# Substitutions in a minibinder against Cas2

The target is the CRISPR-associated endoribonuclease Cas2: MWLFVFFDLPVVTKKERKIAATFRKNLMKDGFVMLQFSVYIRHCASKESQAVHIKRVKSIVPETGMVSILSVTDKQYGDIVNFWGKEKSKKVPTDPLQLEFF

The starting design is an 82-residue minibinder: SEEEMAQMREVVRVLVRNYEKGIRQARREARERGGSPELVAKAEEQAARLREQLREMGQILALIFGVSLERMQREMEEAAAQ

A model of the two together, with the target as the first chain:
């Protein structure tokens, strides 16, 4: 089973940017990896492990902003990987992103 | 189910609002640094990359929630309109 974390955190002030950066660091400490901009994912070997990590993510959500957690089955994730394999076999932009959003 | 569709709308709203915020921030930073043609072009390249990532995630969410791409596109457009 996979957890997908989607978030929209305020990043106007310096304090807000630090809070957003801390949230991302805490996700990575809990084993999440960045899938793409503002989307983090983690594999959970069991429903019990998934429930633990959902609680941990909820416990670190900042007071402001929106965070959504989506449970994805291993079958659904496999379909996503196959979809990306087909799309990524086409030309991919070579330039990395240079600007930071936070 | 109504719960699944409500969850889909929440995820879409979060995703779209955050990506649009990122695009606005890239453009704002170019202006604040003087708005040279090079800075504006770099900001627009970043905006285009974010829009492509958003489009790709919309396709993935359609797979996850079992909805058509057309419905997902409508949900994303509605979220963008606030």
């Amino acid at each position: 089973m996979w957890l997908f974390v989607f978030f929209d955190l305020p990043v106007v002030t310096k304090k807000e940017r630090k809070i957003a950066a801390t949230f991302r660091k805490n996700l990575m400490k809990d084993g999440f990896v960045m899938l793409q901009f503002s989307v983090y994912i983690r594999h959970c070997a069991s429903k019990e492990s998934q429930a633990v990590h959902i609680k941990r993510v909820k416990s670190i959500v900042p007071e402001t902003g929106m965070v959504s957690i989506l449970s994805v089955t291993d079958k659904q994730y496999g379909d996503i990987v196959n979809f990306w394999g087909k799309e990524k076999s086409k030309k991919v932009p070579t330039d990395p992103l240079q600007l930071e959003f936070f | 189910s109504e719960e699944e569709m409500a969850q889909m709308r929440e995820v879409v709203r979060v995703l779209v609002r955050n990506y649009e915020k990122g695009i606005r921030q890239a453009r704002r930073e170019a202006r604040e640094r003087g708005g040279s043609p090079e800075l504006v072009a770099k900001a627009e390249e970043q905006a285009a990359r974010l829009r492509e990532q958003l489009r790709e995630m919309g396709q993935i969410l359609a797979l996850i929630f079992g909805v058509s791409l057309e419905r997902m596109q409508r949900e994303m457009e509605e979220a963008a309109a606030q």

The site on Cas2 combines strand residues, including Phe6, Gln36, Met66, Leu70 and Val72, with a helical patch bearing Ile80, Phe83 and Trp84. Target Asp8, Phe37 and Phe101 also take part. The binder meets this surface with two helices.

All changes in binding described here, like the structures behind them, come from computation and not from measurement. Each round makes one or more substitutions in the binder and compares the result with the current lead, initially the starting design.

## Round 1: Gln53→Gly

Gln53, in helix 2, hydrogen-bonds through its backbone to target Gln36. With glycine here, predicted binding is essentially unchanged. Gly53 only grazes Gln36, and the hydrogen bond from binder Tyr19 to that residue is lost, suggesting that neither bond is essential.

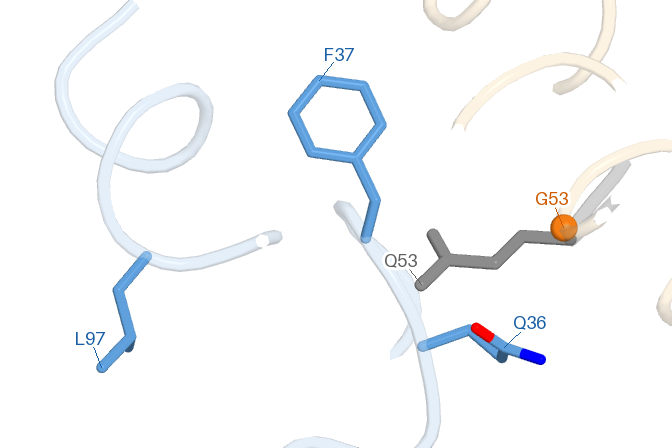
Gln53→Gly, with the old side chain in gray, the new in orange, and target Gln36, Phe37 and Leu97 in blue. The close-ups each come from a single predicted structure, whose polar contacts are dashed; only those that persist from model to model count as bonds in the text.

## Round 2: Ile64→Leu

Ile64, in helix 2, nestles among target Leu70, Val72 and Ile80, and its backbone hydrogen-bonds to target Gln76. Computed binding holds about level. Leucine packs against Val72, Gln76 and Ile80, so this patch appears to accept another nonpolar side chain of the same size.

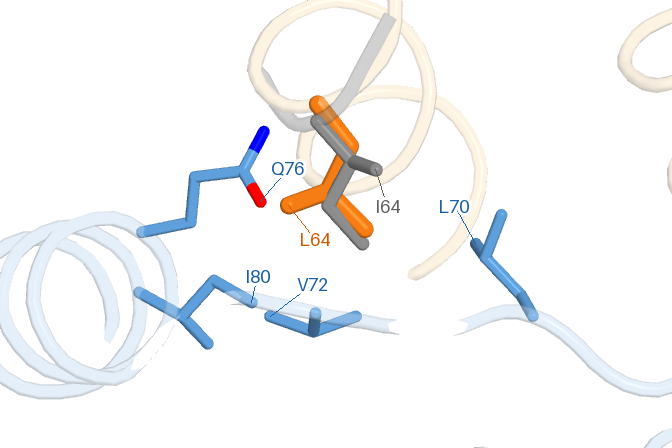
Ile64→Leu beside target Leu70, Val72, Gln76 and Ile80.

## Round 3: Val11→Ala

The binder's Val11, in helix 1, rests against target Phe6. Shortening it leaves predicted affinity about the same. Ala11 touches target Leu70 instead, and one nonpolar contact may make up for the other.

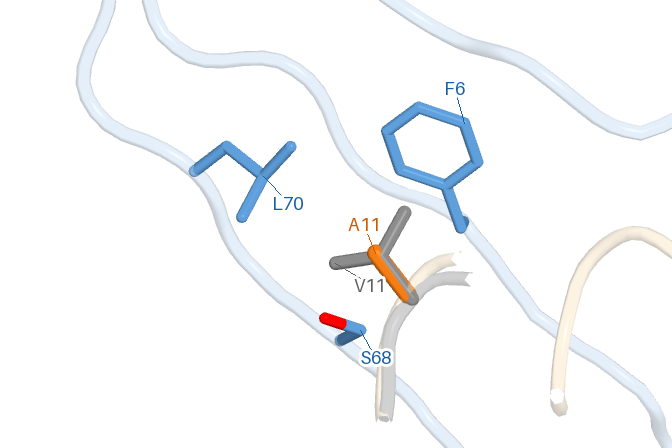
Val11→Ala with target Phe6, Ser68 and Leu70.

## Round 4: Glu52→Ala/Gln53→Gly

In helix 2, Glu52 has no persistent partner on Cas2, while Gln53 makes its backbone bond to target Gln36. The pair is expected neither to help nor to hurt. Ala52 stays free and Gly53 makes little contact. Binder Glu56 replaces Tyr19 as a hydrogen-bond partner of target Gln36, which may compensate.

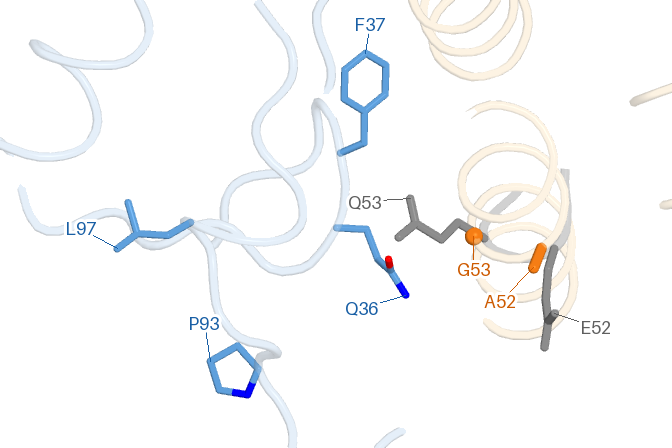
Glu52→Ala/Gln53→Gly near target Gln36, Phe37, Pro93 and Leu97.

## Round 5: Ile64→Thr

Threonine replaces the isoleucine lying against target Leu70, Val72 and Ile80. Computed binding goes down sharply, and the variant cannot be placed reliably on Cas2. Threonine keeps the branched shape but is smaller and carries a hydroxyl, probably a poor match for these nonpolar neighbors.

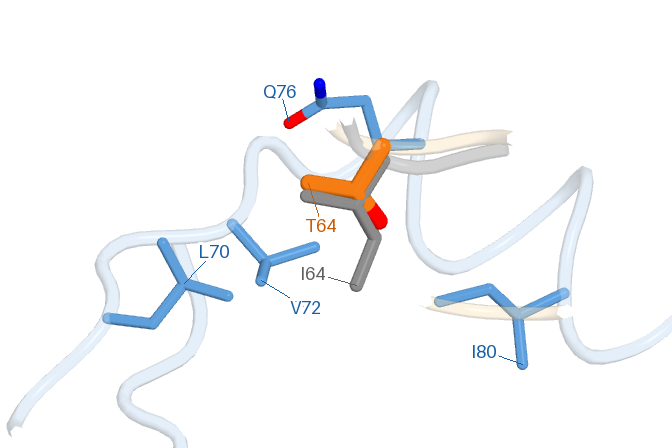
Ile64→Thr overlaid on the lead's pose, with target Leu70, Val72, Gln76 and Ile80.

## Round 6: Glu29→Arg/Leu61→Thr

Glu29, in helix 1, makes no lasting contact, whereas Leu61, in helix 2, leans on target Phe6. This variant is expected to be a far weaker binder, and its position on Cas2 is uncertain. Loss of nonpolar packing at 61 is a plausible cause, but the charge reversal at 29 is not tested separately.

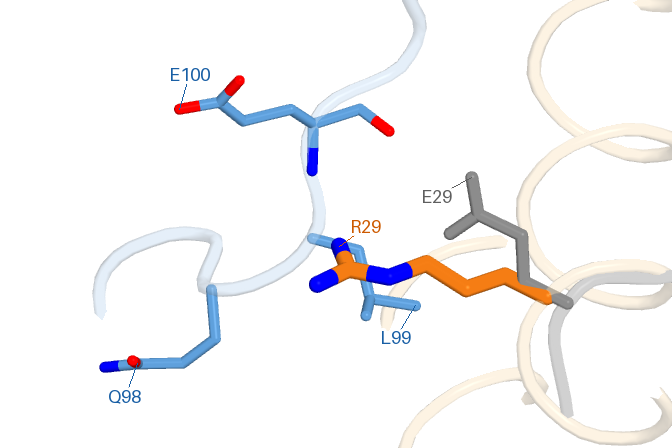
Glu29→Arg superimposed on the lead's pose, near target Gln98, Leu99 and Glu100.

## Round 7: Gln25→Asp/Phe65→Asp

Gln25, in helix 1, brushes target Val11 and Phe101, and Phe65, in helix 2, packs against target Leu70. Predicted affinity decreases steeply. No dependable model of the complex emerges. Burying a carboxylate beside a leucine would be costly, although either aspartate could contribute.

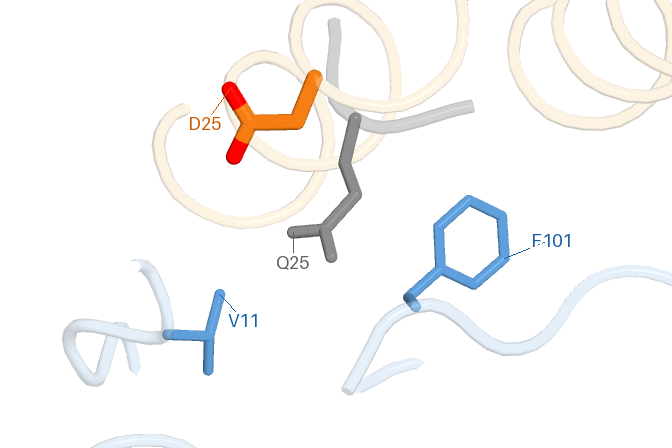
Gln25→Asp laid onto the lead's pose, with target Val11 and Phe101.

## Round 8: Gln46→Tyr/Met57→Asn

Both residues lie in helix 2, Gln46 against target Phe101 and Met57 against target Phe6, Gln36 and Val39. Predicted binding is about the same. Tyr46 reaches target Pro96 as well as Phe101, while Asn57 trades methionine's packing for a hydrogen bond to Gln36. A gain may offset a loss, or both may be neutral.

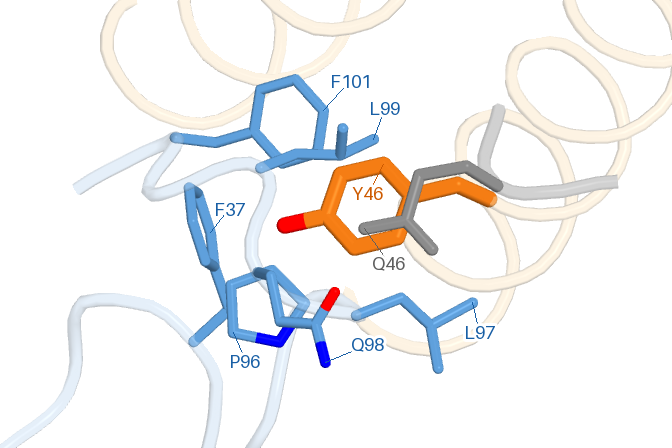
Gln46→Tyr among target residues including Phe37, Pro96 and Phe101.

## Round 9: Arg17→Met/Leu61→Met

Arg17, in helix 1, scarcely reaches target Asp8, and Leu61 contacts target Phe6. Computed binding shows no clear change. Met17 remains at the margin and Met61 still meets Phe6, suggesting that a flexible nonpolar chain can stand in for leucine.

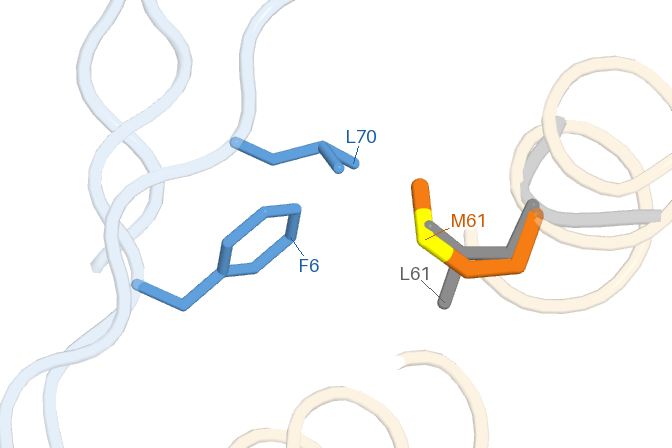
Leu61→Met next to target Phe6 and Leu70.

## Round 10: Leu15→Gln/Gln59→Met

Leu15, in helix 1, sits against target Phe6, and Gln59, in helix 2, against target Phe83. Together the substitutions are expected to hurt. The binder shifts, with Gln15 hydrogen-bonding to target Ser68 and the Ile69 backbone, and Met59 hardly meeting Phe83. Binder Val14 also leaves Phe6, so the new polar bonds may not repay the lost packing.

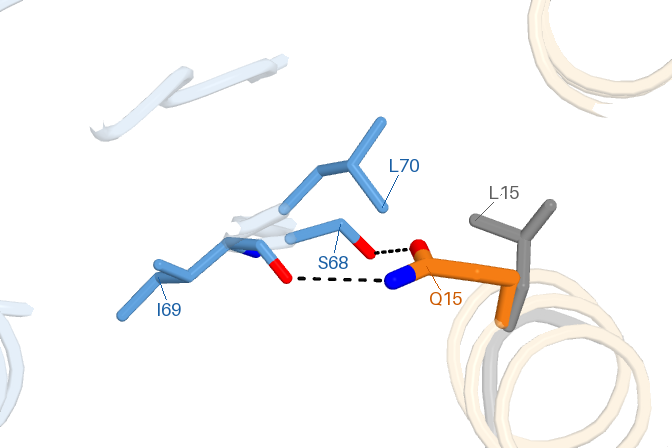
Leu15→Gln with the old binder laid onto the new pose, beside target Ser68, Ile69 and Leu70.

## Round 11: Leu15→Gln/Lys21→Tyr

Leu15 contacts target Phe6, while Lys21, further along helix 1, forms a salt bridge with target Asp8 and a hydrogen bond to the target's Leu9 backbone. Predicted binding is reduced. The binder again shifts. Gln15 keeps Phe6 and bonds to target Ser38, but Tyr21 exchanges lysine's polar interactions for contact with target Val11. Gln15 is suspect because this round and the previous one share it, though it is never tested alone.

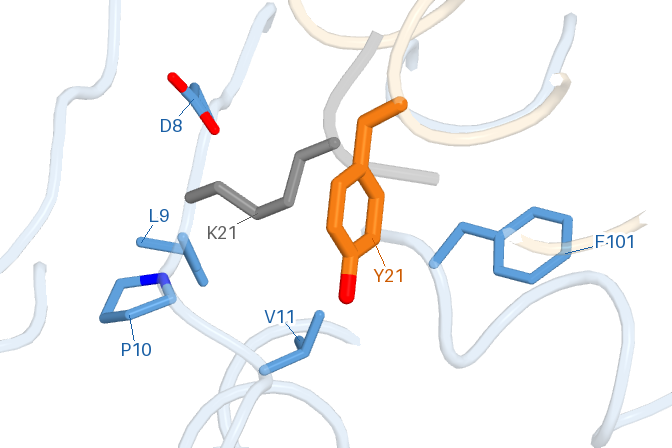
Lys21→Tyr with target Asp8, Leu9, Pro10, Val11 and Phe101.

## Round 12: Asn18→Tyr/Lys21→Arg

Asn18, in helix 1, touches target Asp8 and Phe37 and hydrogen-bonds to target Ser38 and the Phe7 backbone. Lys21 engages target Asp8 and Leu9. Computed binding goes up, and this variant becomes the current lead.

Tyr18 lies against Asp8, Phe37 and Ser38 without asparagine's hydrogen bonds, while Arg21 preserves both the salt bridge and the backbone bond. Arginine's broad guanidinium group may suit this acidic loop, but the gain cannot be assigned to either substitution alone.

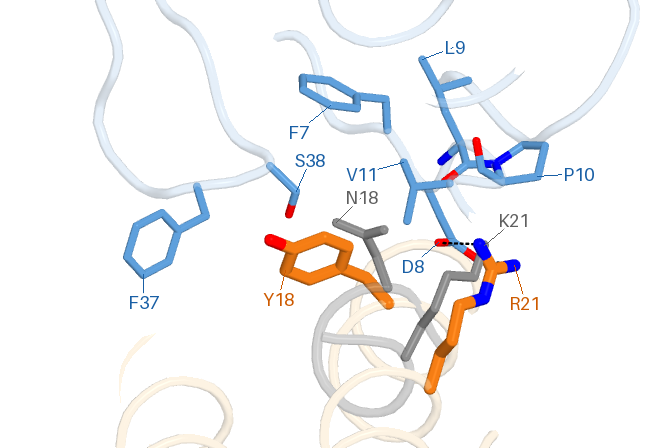
Asn18→Tyr/Lys21→Arg amid target residues including Asp8, Leu9, Phe37 and Ser38.

## Round 13: Arg21→His

The new Arg21 pairs with target Asp8 and bonds to the target's Leu9 backbone. Histidine leaves predicted affinity roughly where it was, and the lead keeps arginine. His21 hydrogen-bonds to Asp8, which suggests that a polar link can serve without a full salt bridge.

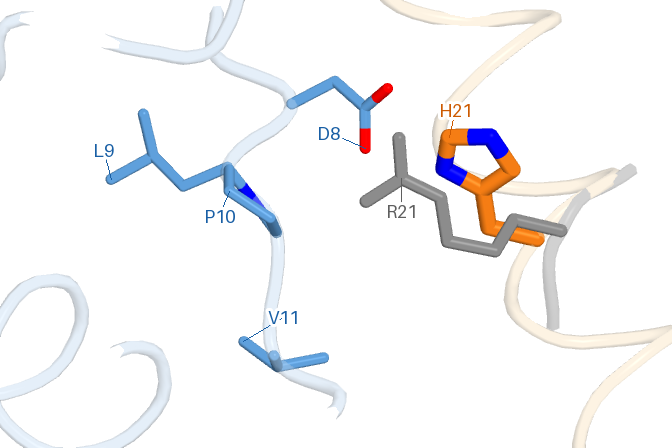
Arg21→His beside target Asp8, Leu9, Pro10 and Val11.

## Round 14: Ile64→Gln

In the current lead, Ile64 still occupies the patch formed by target Leu70, Val72 and Ile80. Glutamine is expected to hurt severely, and no bound arrangement is modelled with confidence. Its amide would probably give up water without finding enough polar partners in return.

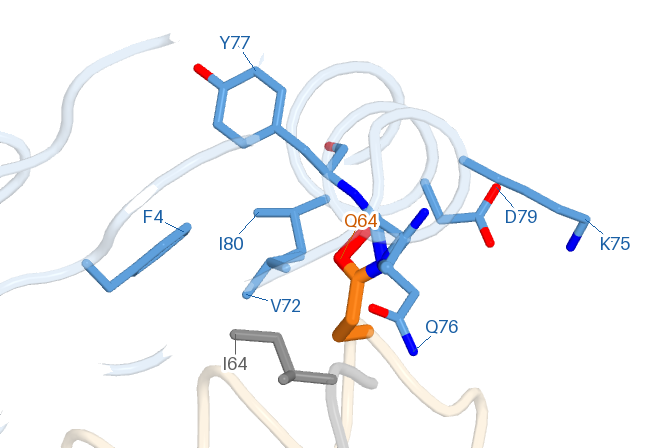
Ile64→Gln with target residues including Phe4, Val72, Gln76 and Ile80.

## Round 15: Gln46→Leu/Gln53→Gly

Gln46 now lacks a consistent contact, and Gln53 only skims target Gln36 and Phe37. Predicted binding is improved, so both substitutions join the lead. Leu46 packs against target Gln98 and Phe101, while Gly53 stays marginal. Binder Tyr19 regains its hold on target Phe37, and binder Glu29 meets target Phe102.

Because Gly53 was neutral earlier, leucine's nonpolar packing is the likelier explanation, although those tests used a different lead.

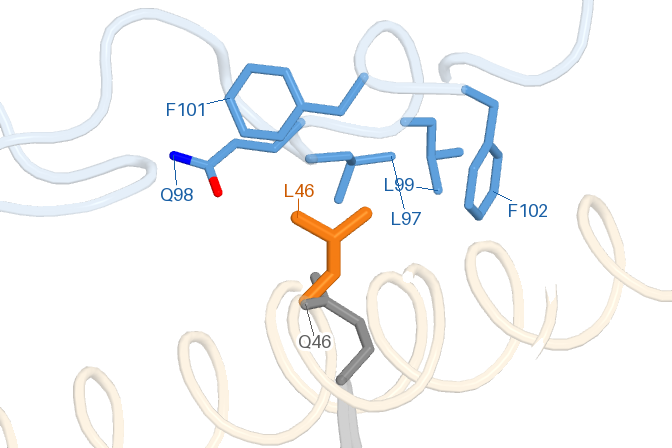
Gln46→Leu near target Leu97, Gln98, Leu99, Phe101 and Phe102.

## Round 16: Ala26→His/Lys42→Val

Ala26, in helix 1, lightly touches target Phe102, and Lys42, in helix 2, lies against the same residue. Predicted affinity decreases. Neither replacement keeps a stable contact, and binder Glu29 also loses Phe102. Releasing this aromatic residue may explain the decline, but the two effects are not separated.

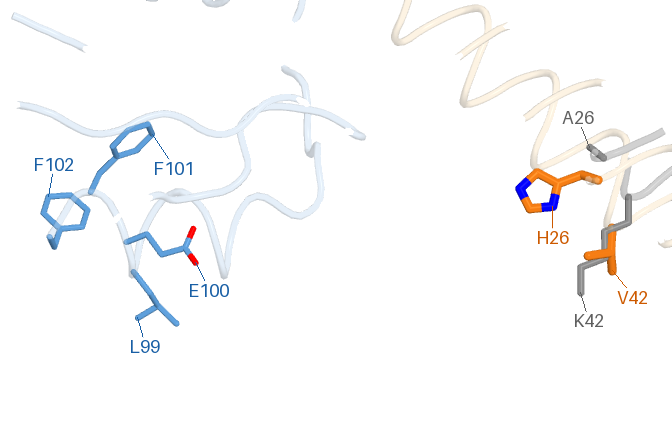
Ala26→His/Lys42→Val with target Leu99, Glu100, Phe101 and Phe102.

## Round 17: Tyr18→Val/Glu29→Ile

Tyr18 contacts target Asp8, Phe37, Ser38 and Leu97, and Glu29 contacts target Phe102. Computed binding is little changed, and the lead stands. Val18 keeps most of tyrosine's partners, exchanging Leu97 for target Phe7, and Ile29 retains Phe102. The aromatic ring at 18 appears dispensable.

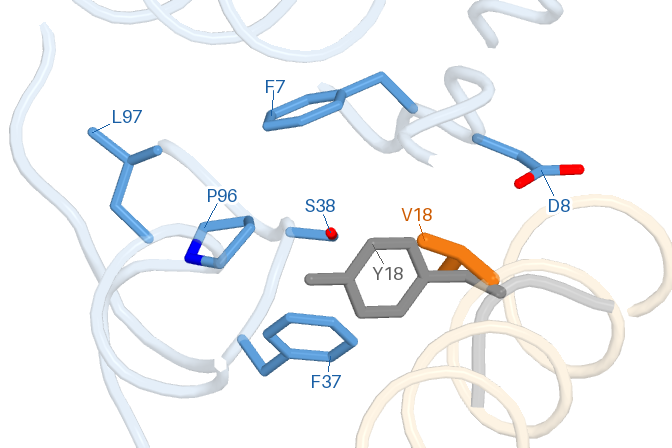
Tyr18→Val among target residues including Phe7, Asp8, Phe37 and Ser38.

## Round 18: Tyr18→Ala

Alanine removes the ring that spans target Asp8, Phe37, Ser38 and Leu97. The variant is expected to be a stronger binder and becomes the current lead. Ala18 touches only Asp8, but binder Arg17 now packs against that residue too, and binder Arg21 against target Leu9 and Pro10. A side chain smaller than valine may let these neighbors settle closer to the loop.

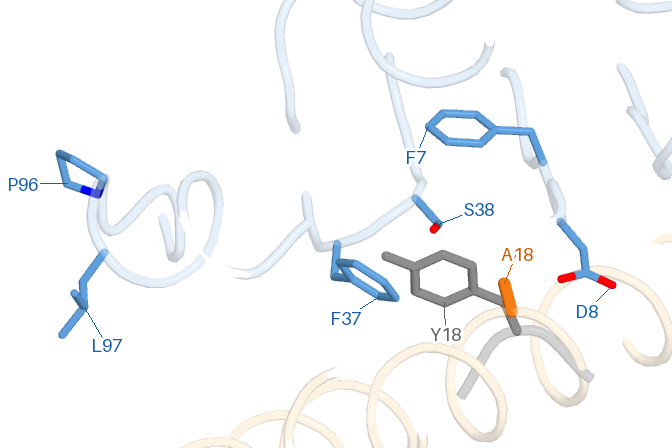
Tyr18→Ala among target residues including Asp8, Phe37, Ser38 and Leu97.

## Round 19: Val11→Ser/Ile64→Gln

Binder Val11 meets target Phe6, and Ile64 meets target Leu70, Val72 and Ile80. Predicted binding is greatly reduced, leaving no trustworthy placement from which to read contacts. Gln64 alone had a similar effect in round 14 and could account for this one, so the role of Ser11 is unresolved.

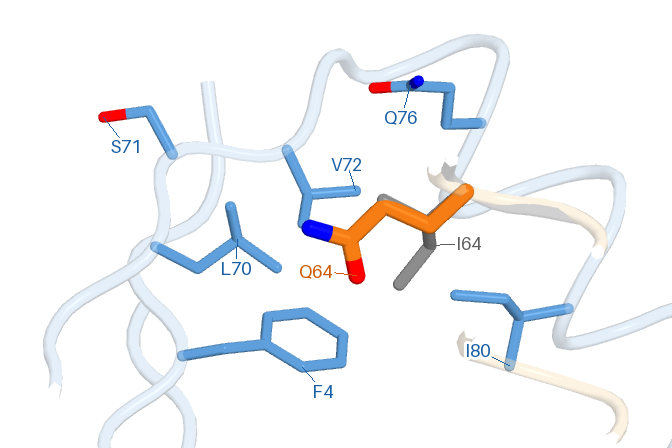
Ile64→Gln overlaid on the lead's pose, with target residues including Leu70, Val72 and Ile80.

## The resulting design

The best design is the lead from round 18, which carries Asn18→Ala/Lys21→Arg/Gln46→Leu/Gln53→Gly. It is expected to be a far stronger binder than the starting design, and its interface is modelled with confidence.

Its sequence is: SEEEMAQMREVVRVLVRAYERGIRQARREARERGGSPELVAKAEELAARLREGLREMGQILALIFGVSLERMQREMEEAAAQ

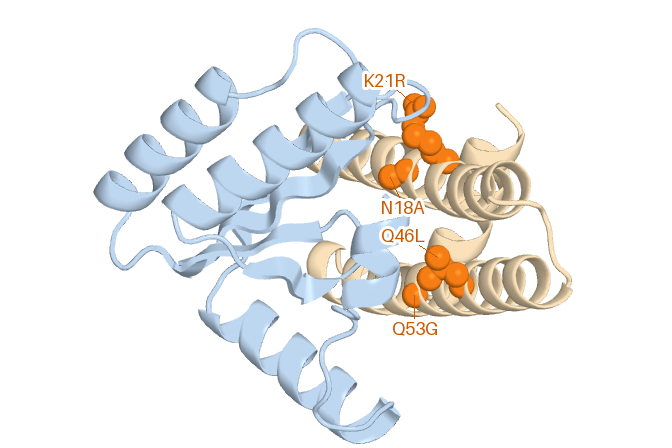
The whole final complex, with Cas2 in pale blue, the binder in pale orange and the side chains that differ from the start as orange spheres.

## What Cas2 wants from a binder

The predictions favor a nonpolar core, most clearly at binder position 64, facing target Leu70, Val72 and Ile80. Isoleucine or leucine suits it, whereas threonine or glutamine sharply lowers computed binding. Binder Val11, Val14, Leu15 and Leu61 cover target Phe6, with alanine tolerated at 11 and methionine at 61. Binder Phe65 adds packing against target Leu70, and binder Ile60 against target Ile80, Phe83 and Trp84. Polar residues at 15, 61 and 65 are best avoided, though that evidence comes only from paired substitutions.

At the target's Asp8 loop, the predictions favor a polar partner at binder position 21, either arginine or the roughly equivalent histidine. At position 18, alanine is preferred to tyrosine even though it touches less of the target itself.

Near target Phe101 and Phe102, the favored combination is binder Leu46 with Gly53, keeping Ala26 and Lys42 rather than replacing them together with histidine and valine. Overall, the predictions favor preserving the nonpolar packing, satisfying Asp8 and avoiding excess bulk beside its loop.